# Nanobody substitutions against a DPANN nuclease domain

The target is a Phage-Barnase-EndoU-ColicinE5/D-RelE like nuclease 3 domain-containing protein from the DPANN group.

Target sequence: MGIIFEVIDKINRKIHLSMERWSHIRQHHPNVEYSEEVRETLLHPDKIIMDEREGVENCFKYFKHKNQKSRFLKVVVRFLNTNGFVLSAHFVRDIR

Starting nanobody, numbered sequentially along the chain: QVQLQESGGGLVQPGGSLRLSCAASGSIFDDGDFGWYRQDPGKGRELVALILAEGIANYAGSVKGRFTISRDNAKNTVYLEMSSLKPEDTAVYYCNAFGENESSELEEFWGQGTQVTVSS

Backbone model:
């Protein structure tokens, strides 16, 4: 079980991105080119929206210099107690 | 399309054991998170155990140490091993799957439920 990174968010929760999840993101969402884009979104989100599912949060960050129309990275995190696990990430046009 | 089929429920005496199975079909199994929920009449559904695609498991405090969730990717099946069963474990148990579909939308799927009754 490999870890790409662990970060501490602004309210002191640890969030993990595993190699398995990063592979999923790269396979399904190839315009998420660098895991650092996910890391920056978790550290400095523009907005966090609670999903209807318990313990799931959607973090959004704008990436001004992406050469594409969809420039908000949406990072989906599931929290188990005080630990968060990235489920997926992909670019969207709008925060919804 | 993802379909979930639970099995393994039944009547058992206090202190007994059961294994619940959830057979998953469709494309979500390798990338999805799975859970077991239970529901008493007149109450909402309660998370019992959750297993992530990475194999990390989490449990409700009331079942920790007595229940074990696992996944067998070769059989596309998630299990809940229940031991030291108590009357308060009596409920309908539901398998749940959660993941991203082909349109990058989050989807949640539920099975039909299997009854577990713990009674002397």
């Amino acid at each position: 079980m490999g870890i790409i990174f662990e970060v501490i968010d602004k309210i002191n929760r640890k969030i993990h991105l595993s190699m398995e999840r990063w592979s999923h993101i790269r396979q399904h969402h190839p315009n998420v080119e660098y895991s650092e884009e996910v890391r920056e979104t978790l550290l400095h989100p523009d907005k966090i929206i609670m999903d209807e599912r318990e313990g799931v949060e959607n973090c959004f960050k704008y990436f001004k210099h992406k050469n594409q129309k969809s420039r908000f990275l949406k990072v989906v995190v599931r929290f188990l107690n005080t630990n968060g696990f990235v489920l997926s990430a992909h670019f969207v046009r709008d925060i919804r | 399309q993802v379909q979930l089929q639970e099995s393994g429920g039944g009547l058992v005496q206090p202190g007994g054991s059961l294994r619940l199975s959830c057979a998953a079909s469709g494309s979500i199994f390798d990338d999805g998170d799975f859970g077991w929920y239970r529901q008493d009449p007149g109450k909402g559904r309660e998370l019992v155990a959750l297993i992530l695609a990475e194999g990390i498991a989490n449990y409700a405090g009331s079942v920790k140490g007595r229940f074990t969730i696992s996944r067998d990717n070769a059989k596309n099946t998630v299990y809940l091993e229940m031991s030291s069963l108590k009357p308060e474990d009596t409920a309908v148990y539901y398998c749940n799957a959660f993941g991203e579909n082909e349109s990058s939308e989050l989807e949640e799927f539920w099975g039909q439920g299997t009854q577990v009754t713990v009674s002397s």

All structures and binding changes here are computed predictions, not laboratory measurements.

## Step 1

For the nanobody's D33→G, F98→P variant, predicted affinity declines sharply, and the starting design remains the running best. No reliable binding arrangement emerges. In the starting design, D33 in CDR1 forms salt bridges with target R21 and R78, while F98 in CDR3 rests against target R53, R78 and L87. Losing the charge or the ring could be responsible, as could altered backbone flexibility.

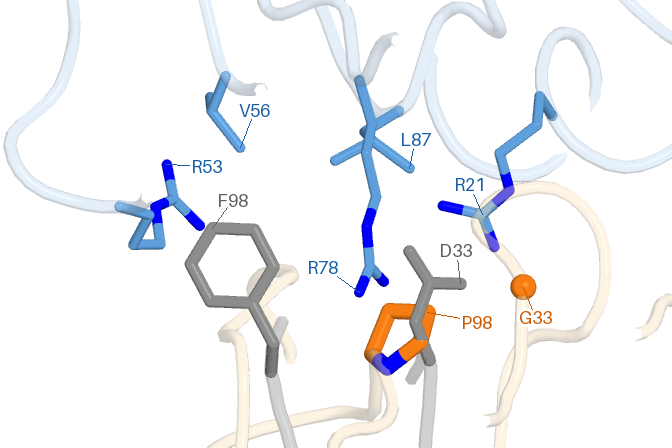
F98→P and D33→G near target R21, R53, R78 and L87, with old side chains gray, new ones orange and target residues blue. Here and below, any dashes link polar atoms that lie close in one sampled model; the discussion ignores those that don't recur across predictions.

## Step 2

Predicted binding after L52→Y and E108→Y: reduced, so both are dropped. In CDR2, Y52 keeps leucine's contact with target F85 but loses L80; in CDR3, Y108 still lies against target R53. Binder E54 loses its bonds to target S18 and R21 and sits near the like-charged E20, suggesting that the added bulk unsettles CDR2.

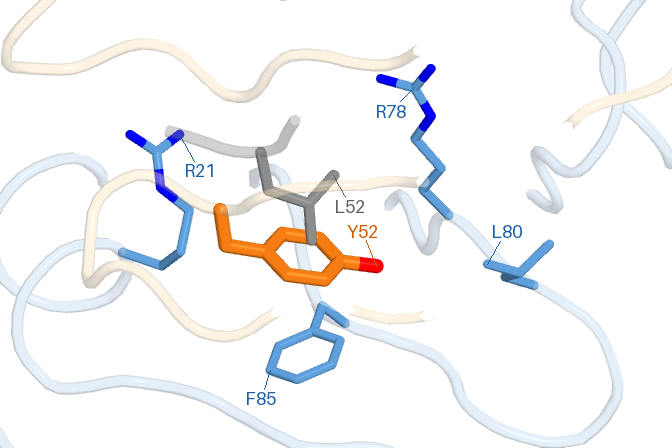
L52→Y with target R21, R78, L80 and F85.

## Step 3

The way I see it, D33→N with E107→D is a predicted loss for binding, and I keep neither. Neutral N33 trades the arginine salt bridges for a backbone hydrogen bond to target R78 and contact with L87. CDR3 position 107 only grazes target R53 either way, making the missing charge the likelier cause.

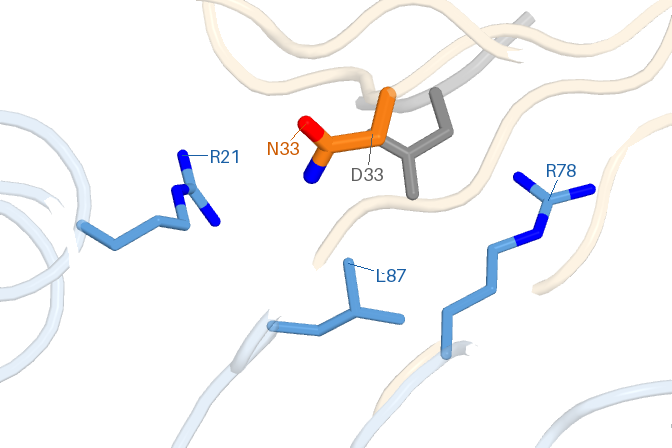
D33→N with target R21, R78 and L87.

## Step 4

For the A53→L, A57→T variant, predicted affinity improves, making it the running best. Both substitutions are in CDR2. Where alanine hardly reaches target R21, leucine settles against R21 and H24 on the target's helix. Position 57 has no lasting contact before or after, so leucine's extra nonpolar surface is a plausible, though unisolated, explanation.

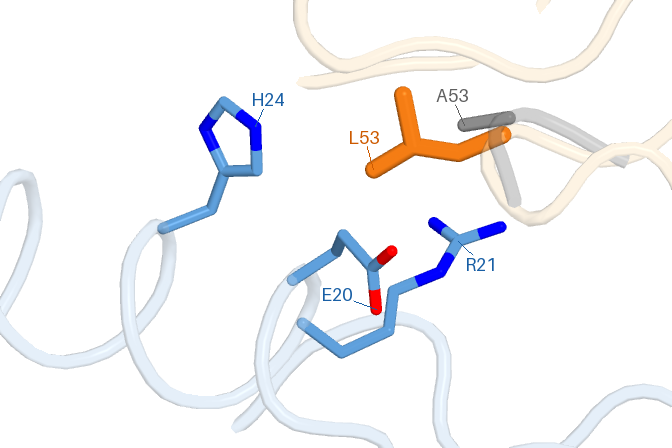
A53→L with target E20, R21 and H24.

## Step 5

Predicted binding after D31→E and S103→G: improved, and both join the running best. In CDR1, D31 touches target H24 and hydrogen-bonds to H28; the longer glutamate bonds to both histidines. Position 103 stays off the target, but its CDR3 neighbours engage: the S104 backbone bonds to target H90, and E105 pairs with K74 and bonds to H90. Glutamate's reach, glycine's flexibility or both may help.

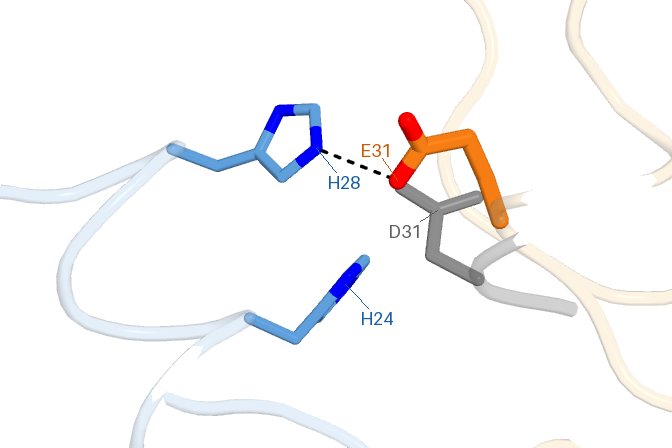
D31→E with target H24 and H28.

## Step 6

I read F98→L with S104→G as a non-event for predicted binding, so the running best stands. L98 keeps contact with target R53 but loses L87, and G104 gives up the backbone bond to target H90. Those contacts appear dispensable here.

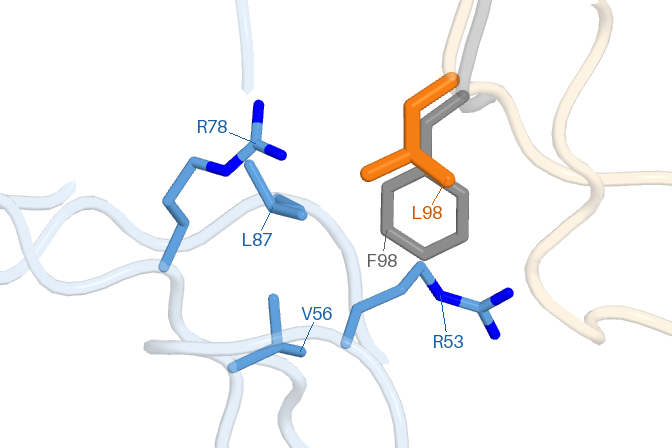
F98→L with target R53, V56, R78 and L87.

## Step 7

For the N58→D, S104→G variant, predicted affinity declines, and it is set aside. In CDR2, D58 touches target L80 as asparagine does, and G104 retains the backbone bond to target H90. Binder D33 loses its salt bridge to target R78, which may matter, but the substituted positions offer no clear explanation.

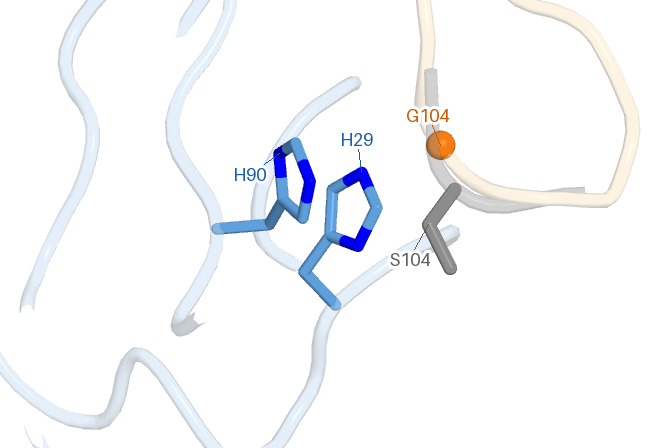
S104→G with target H29 and H90.

## Step 8

Predicted binding after N58→D and F98→L: reduced, leaving the running best unchanged. D58 adds contact with target F85 and a hydrogen bond to N83, while L98 keeps target R53 and L87. Binder E31, however, loses target H24 and H28, perhaps outweighing the new contacts.

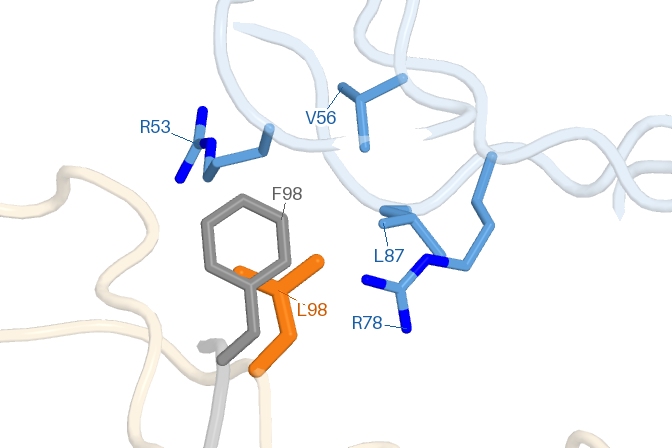
F98→L with target R53, V56, R78 and L87.

## Step 9

To my eye, D30→S with N58→D makes little difference to predicted binding, and neither is carried forward. In CDR1, S30 just brushes target H24, where aspartate has no lasting contact. D58 stays against target L80. Aspartate at 58 therefore seems tolerable in some combinations.

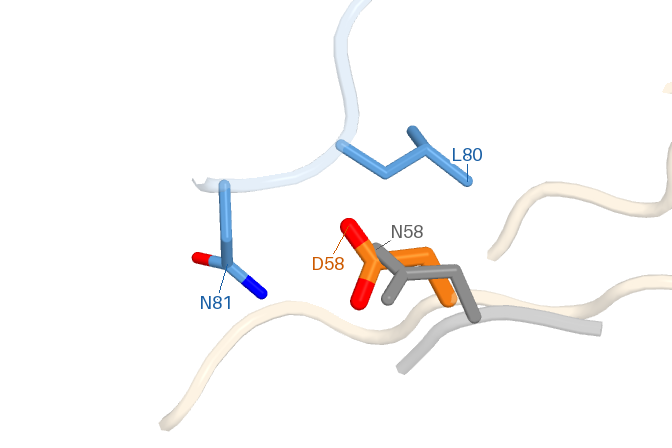
N58→D with target L80 and N81.

## Step 10

For the D33→E, E54→W variant, predicted affinity declines steeply, so it is discarded. E33 pairs with target R53 and R78 instead of R21 and R78. E54 hydrogen-bonds to target S18, lies against E20 and forms a salt bridge with R21, whereas tryptophan only skims that patch. R21 is left without its acidic partners, a likely cost.

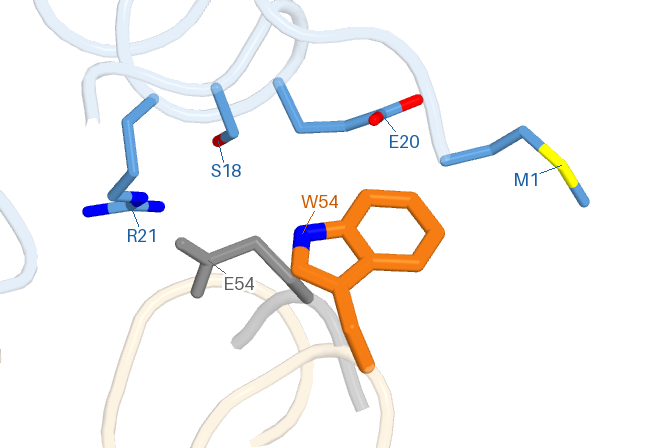
E54→W with target M1, S18, E20 and R21.

## Step 11

Predicted binding after L53→T and I56→F: greatly reduced, and both are dropped. T53 keeps contact with target R21 and adds a hydrogen bond, while F56 in CDR2 meets target F85 as isoleucine does. Binder E31 and S104 lose bonds to target H24 and H90, respectively, but these changes do not readily explain so large a fall.

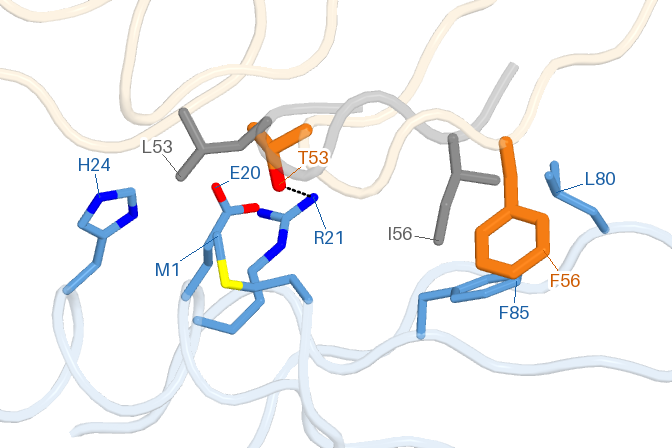
L53→T and I56→F with target R21, H24, L80 and F85.

## Step 12

As I see it, E105→G with L106→D is a large predicted loss, and the running best stays. Glycine removes the bonds to target K74 and H90. L106 covers target V76, L87 and S88 on the strands, whereas aspartate only hydrogen-bonds to S88. A charge probably suits this largely nonpolar patch poorly, though either substitution could be responsible.

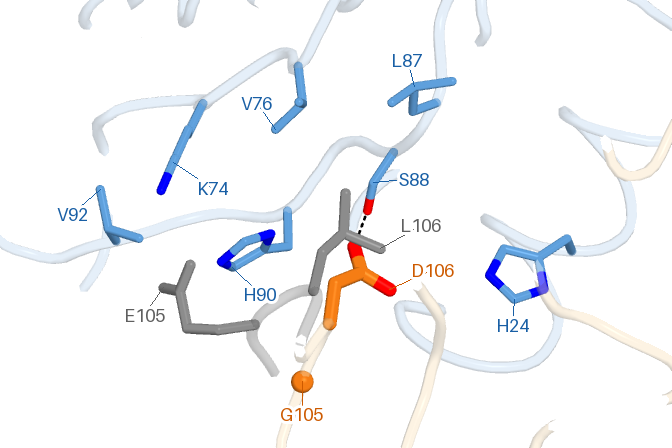
L106→D and E105→G with target K74, V76, L87, S88 and H90.

## Step 13

For the E54→R, F98→L variant, predicted affinity declines sharply, and it goes no further. R54 touches target E20 but loses S18 and R21, while L98 lies against target R53, R78 and L87. Since L98 is tolerated in step 6, I suspect the charge reversal near R21.

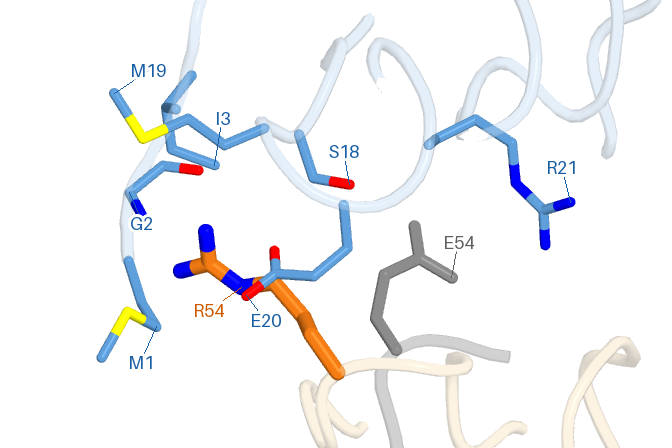
E54→R with target S18, E20 and R21.

## Step 14

Predicted binding after D33→E and E54→N: much reduced, so neither is kept. The nanobody shifts on the target. E33 pairs with target R21 and touches F85 and L87, but loses R78; N54 leaves the S18–R21 patch for target M1. These acids may help hold the nanobody's orientation.

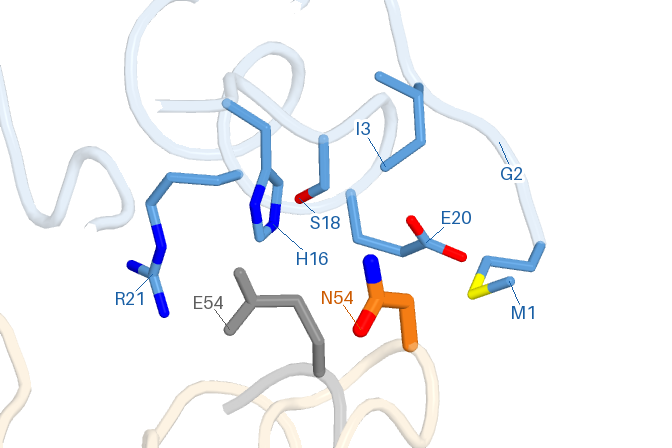
E54→N with target M1, S18, E20 and R21.

## Step 15

I take L50→Y with E108→W to be a heavy predicted loss, and both are discarded. In CDR2, L50 contacts target R78 and L80, but tyrosine keeps only R78. W108 remains against target R53, without glutamate's complementary charge. Binder D33 also loses its salt bridge to target R78, possibly through crowding.

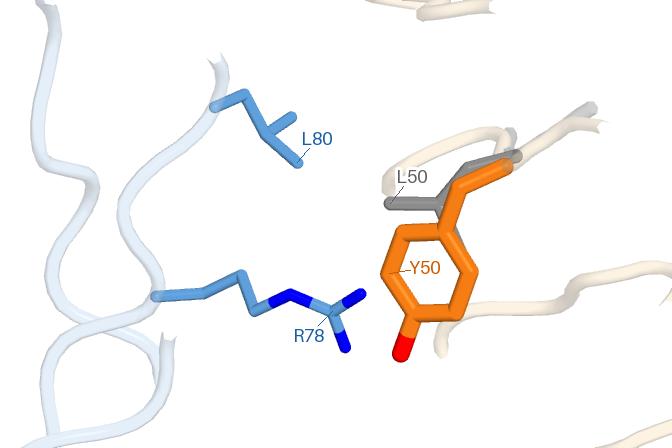
L50→Y with target R78 and L80.

## Step 16

For the D33→S, S104→R variant, predicted affinity declines steeply, leaving the running best in place. There is no dependable model of the complex. Serine cannot replace the salt bridges to target R21 and R78, and arginine adds bulk and positive charge where S104 meets target H90; either might hurt.

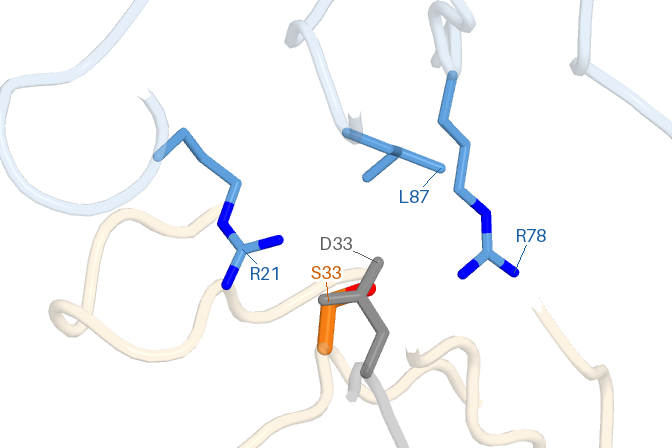
D33→S with target R21, R78 and L87.

## Step 17

Predicted binding after E54→Q and L106→W: greatly reduced, and the pair is dropped. The nanobody cannot be placed with confidence. Glutamine lacks the charge that pairs with target R21, and tryptophan may be too large for leucine's place on target V76, L87 and S88.

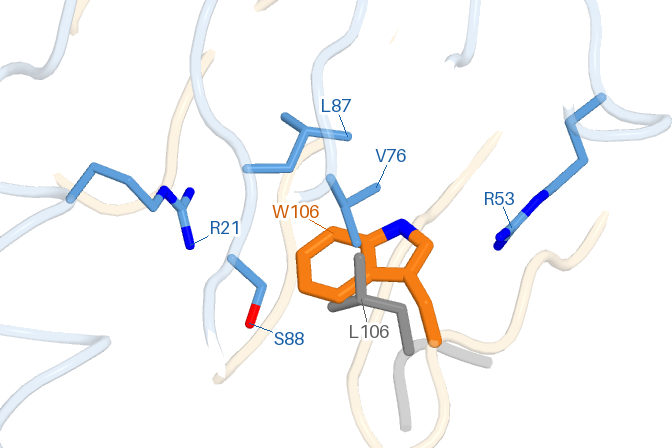
L106→W with target V76, L87 and S88.

## Step 18

In my reading, L53→A with N58→D is a large predicted loss, so the running best holds. A53 scarcely reaches target R21, while D58 keeps target L80. Binder S104 and E105 also lose their bonds to target H90 and K74. Together with steps 4 and 9, this points toward leucine at 53 being useful, although D58 may contribute to the fall.

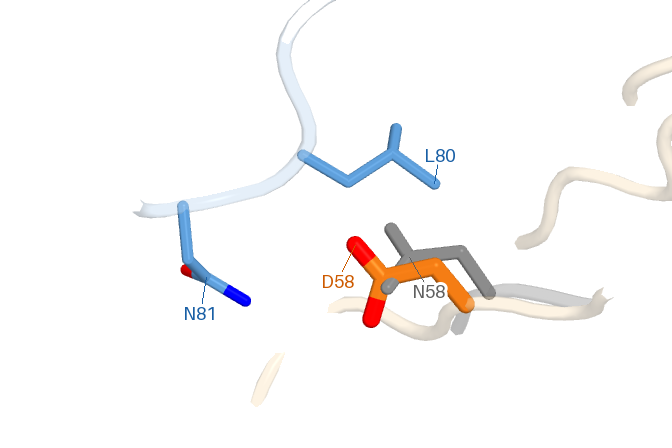
N58→D with target L80 and N81.

## Step 19

For the L50→H, E54→D variant, predicted affinity declines sharply, and neither is adopted. No trustworthy arrangement emerges. Aspartate keeps the charge but may fall short of target S18 and R21, while histidine puts a polar ring where leucine meets target L80.

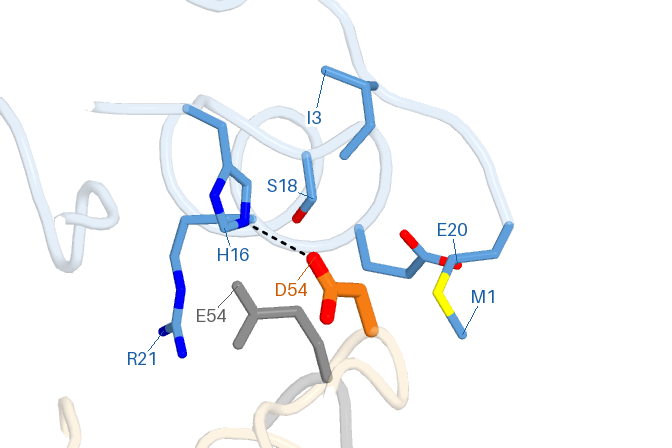
E54→D with target S18, E20 and R21.

## What the predictions favor

The overall best is the step 5 design, carrying D31→E, A53→L, A57→T and S103→G. Its predicted binding is far better than the starting design's, with moderate confidence in the modelled interface.

Final nanobody: QVQLQESGGGLVQPGGSLRLSCAASGSIFDEGDFGWYRQDPGKGRELVALILLEGITNYAGSVKGRFTISRDNAKNTVYLEMSSLKPEDTAVYYCNAFGENEGSELEEFWGQGTQVTVSS

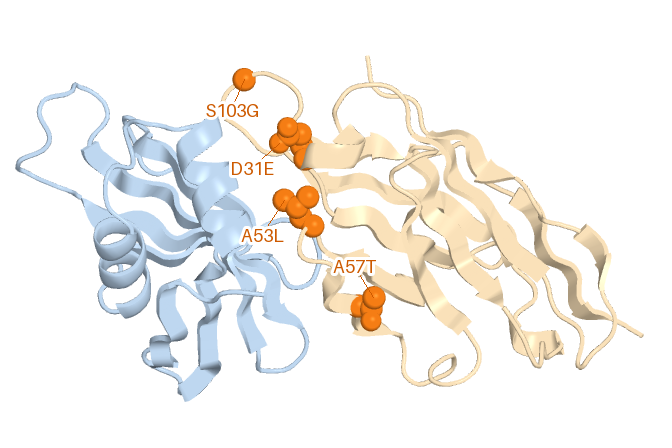
The final complex, with the target pale blue, the binder pale orange and side chains that differ from the start as orange spheres.

The predictions favor acidic side chains facing this target's arginines, lysine and histidines. Binder D33 pairs with target R21 and R78, and binder E54 with target R21 and S18. Every variant replacing either fares worse, even with another acid, although each also carries a second substitution. Binder E31 reaches target H24 and H28, binder E100 bonds to target H29 and S88, and binder E105 engages target K74 and H90.

Around these, the predictions favor medium-sized nonpolar side chains: binder L53 against target R21, binder L50, L52 and I56 over target L80 and F85, and binder L106 on target V76 and L87. Binder F98 covers target R53 and L87, with leucine tolerated in one pairing. Glycine at binder 103 may help CDR3 settle.

With the caveat that substitutions come in pairs, the predictions argue against aromatic replacements at binder 50, 52, 56, 106 and 108, a charge at 106, a smaller residue at 53, and above all disturbing the acids around target R21 and R78.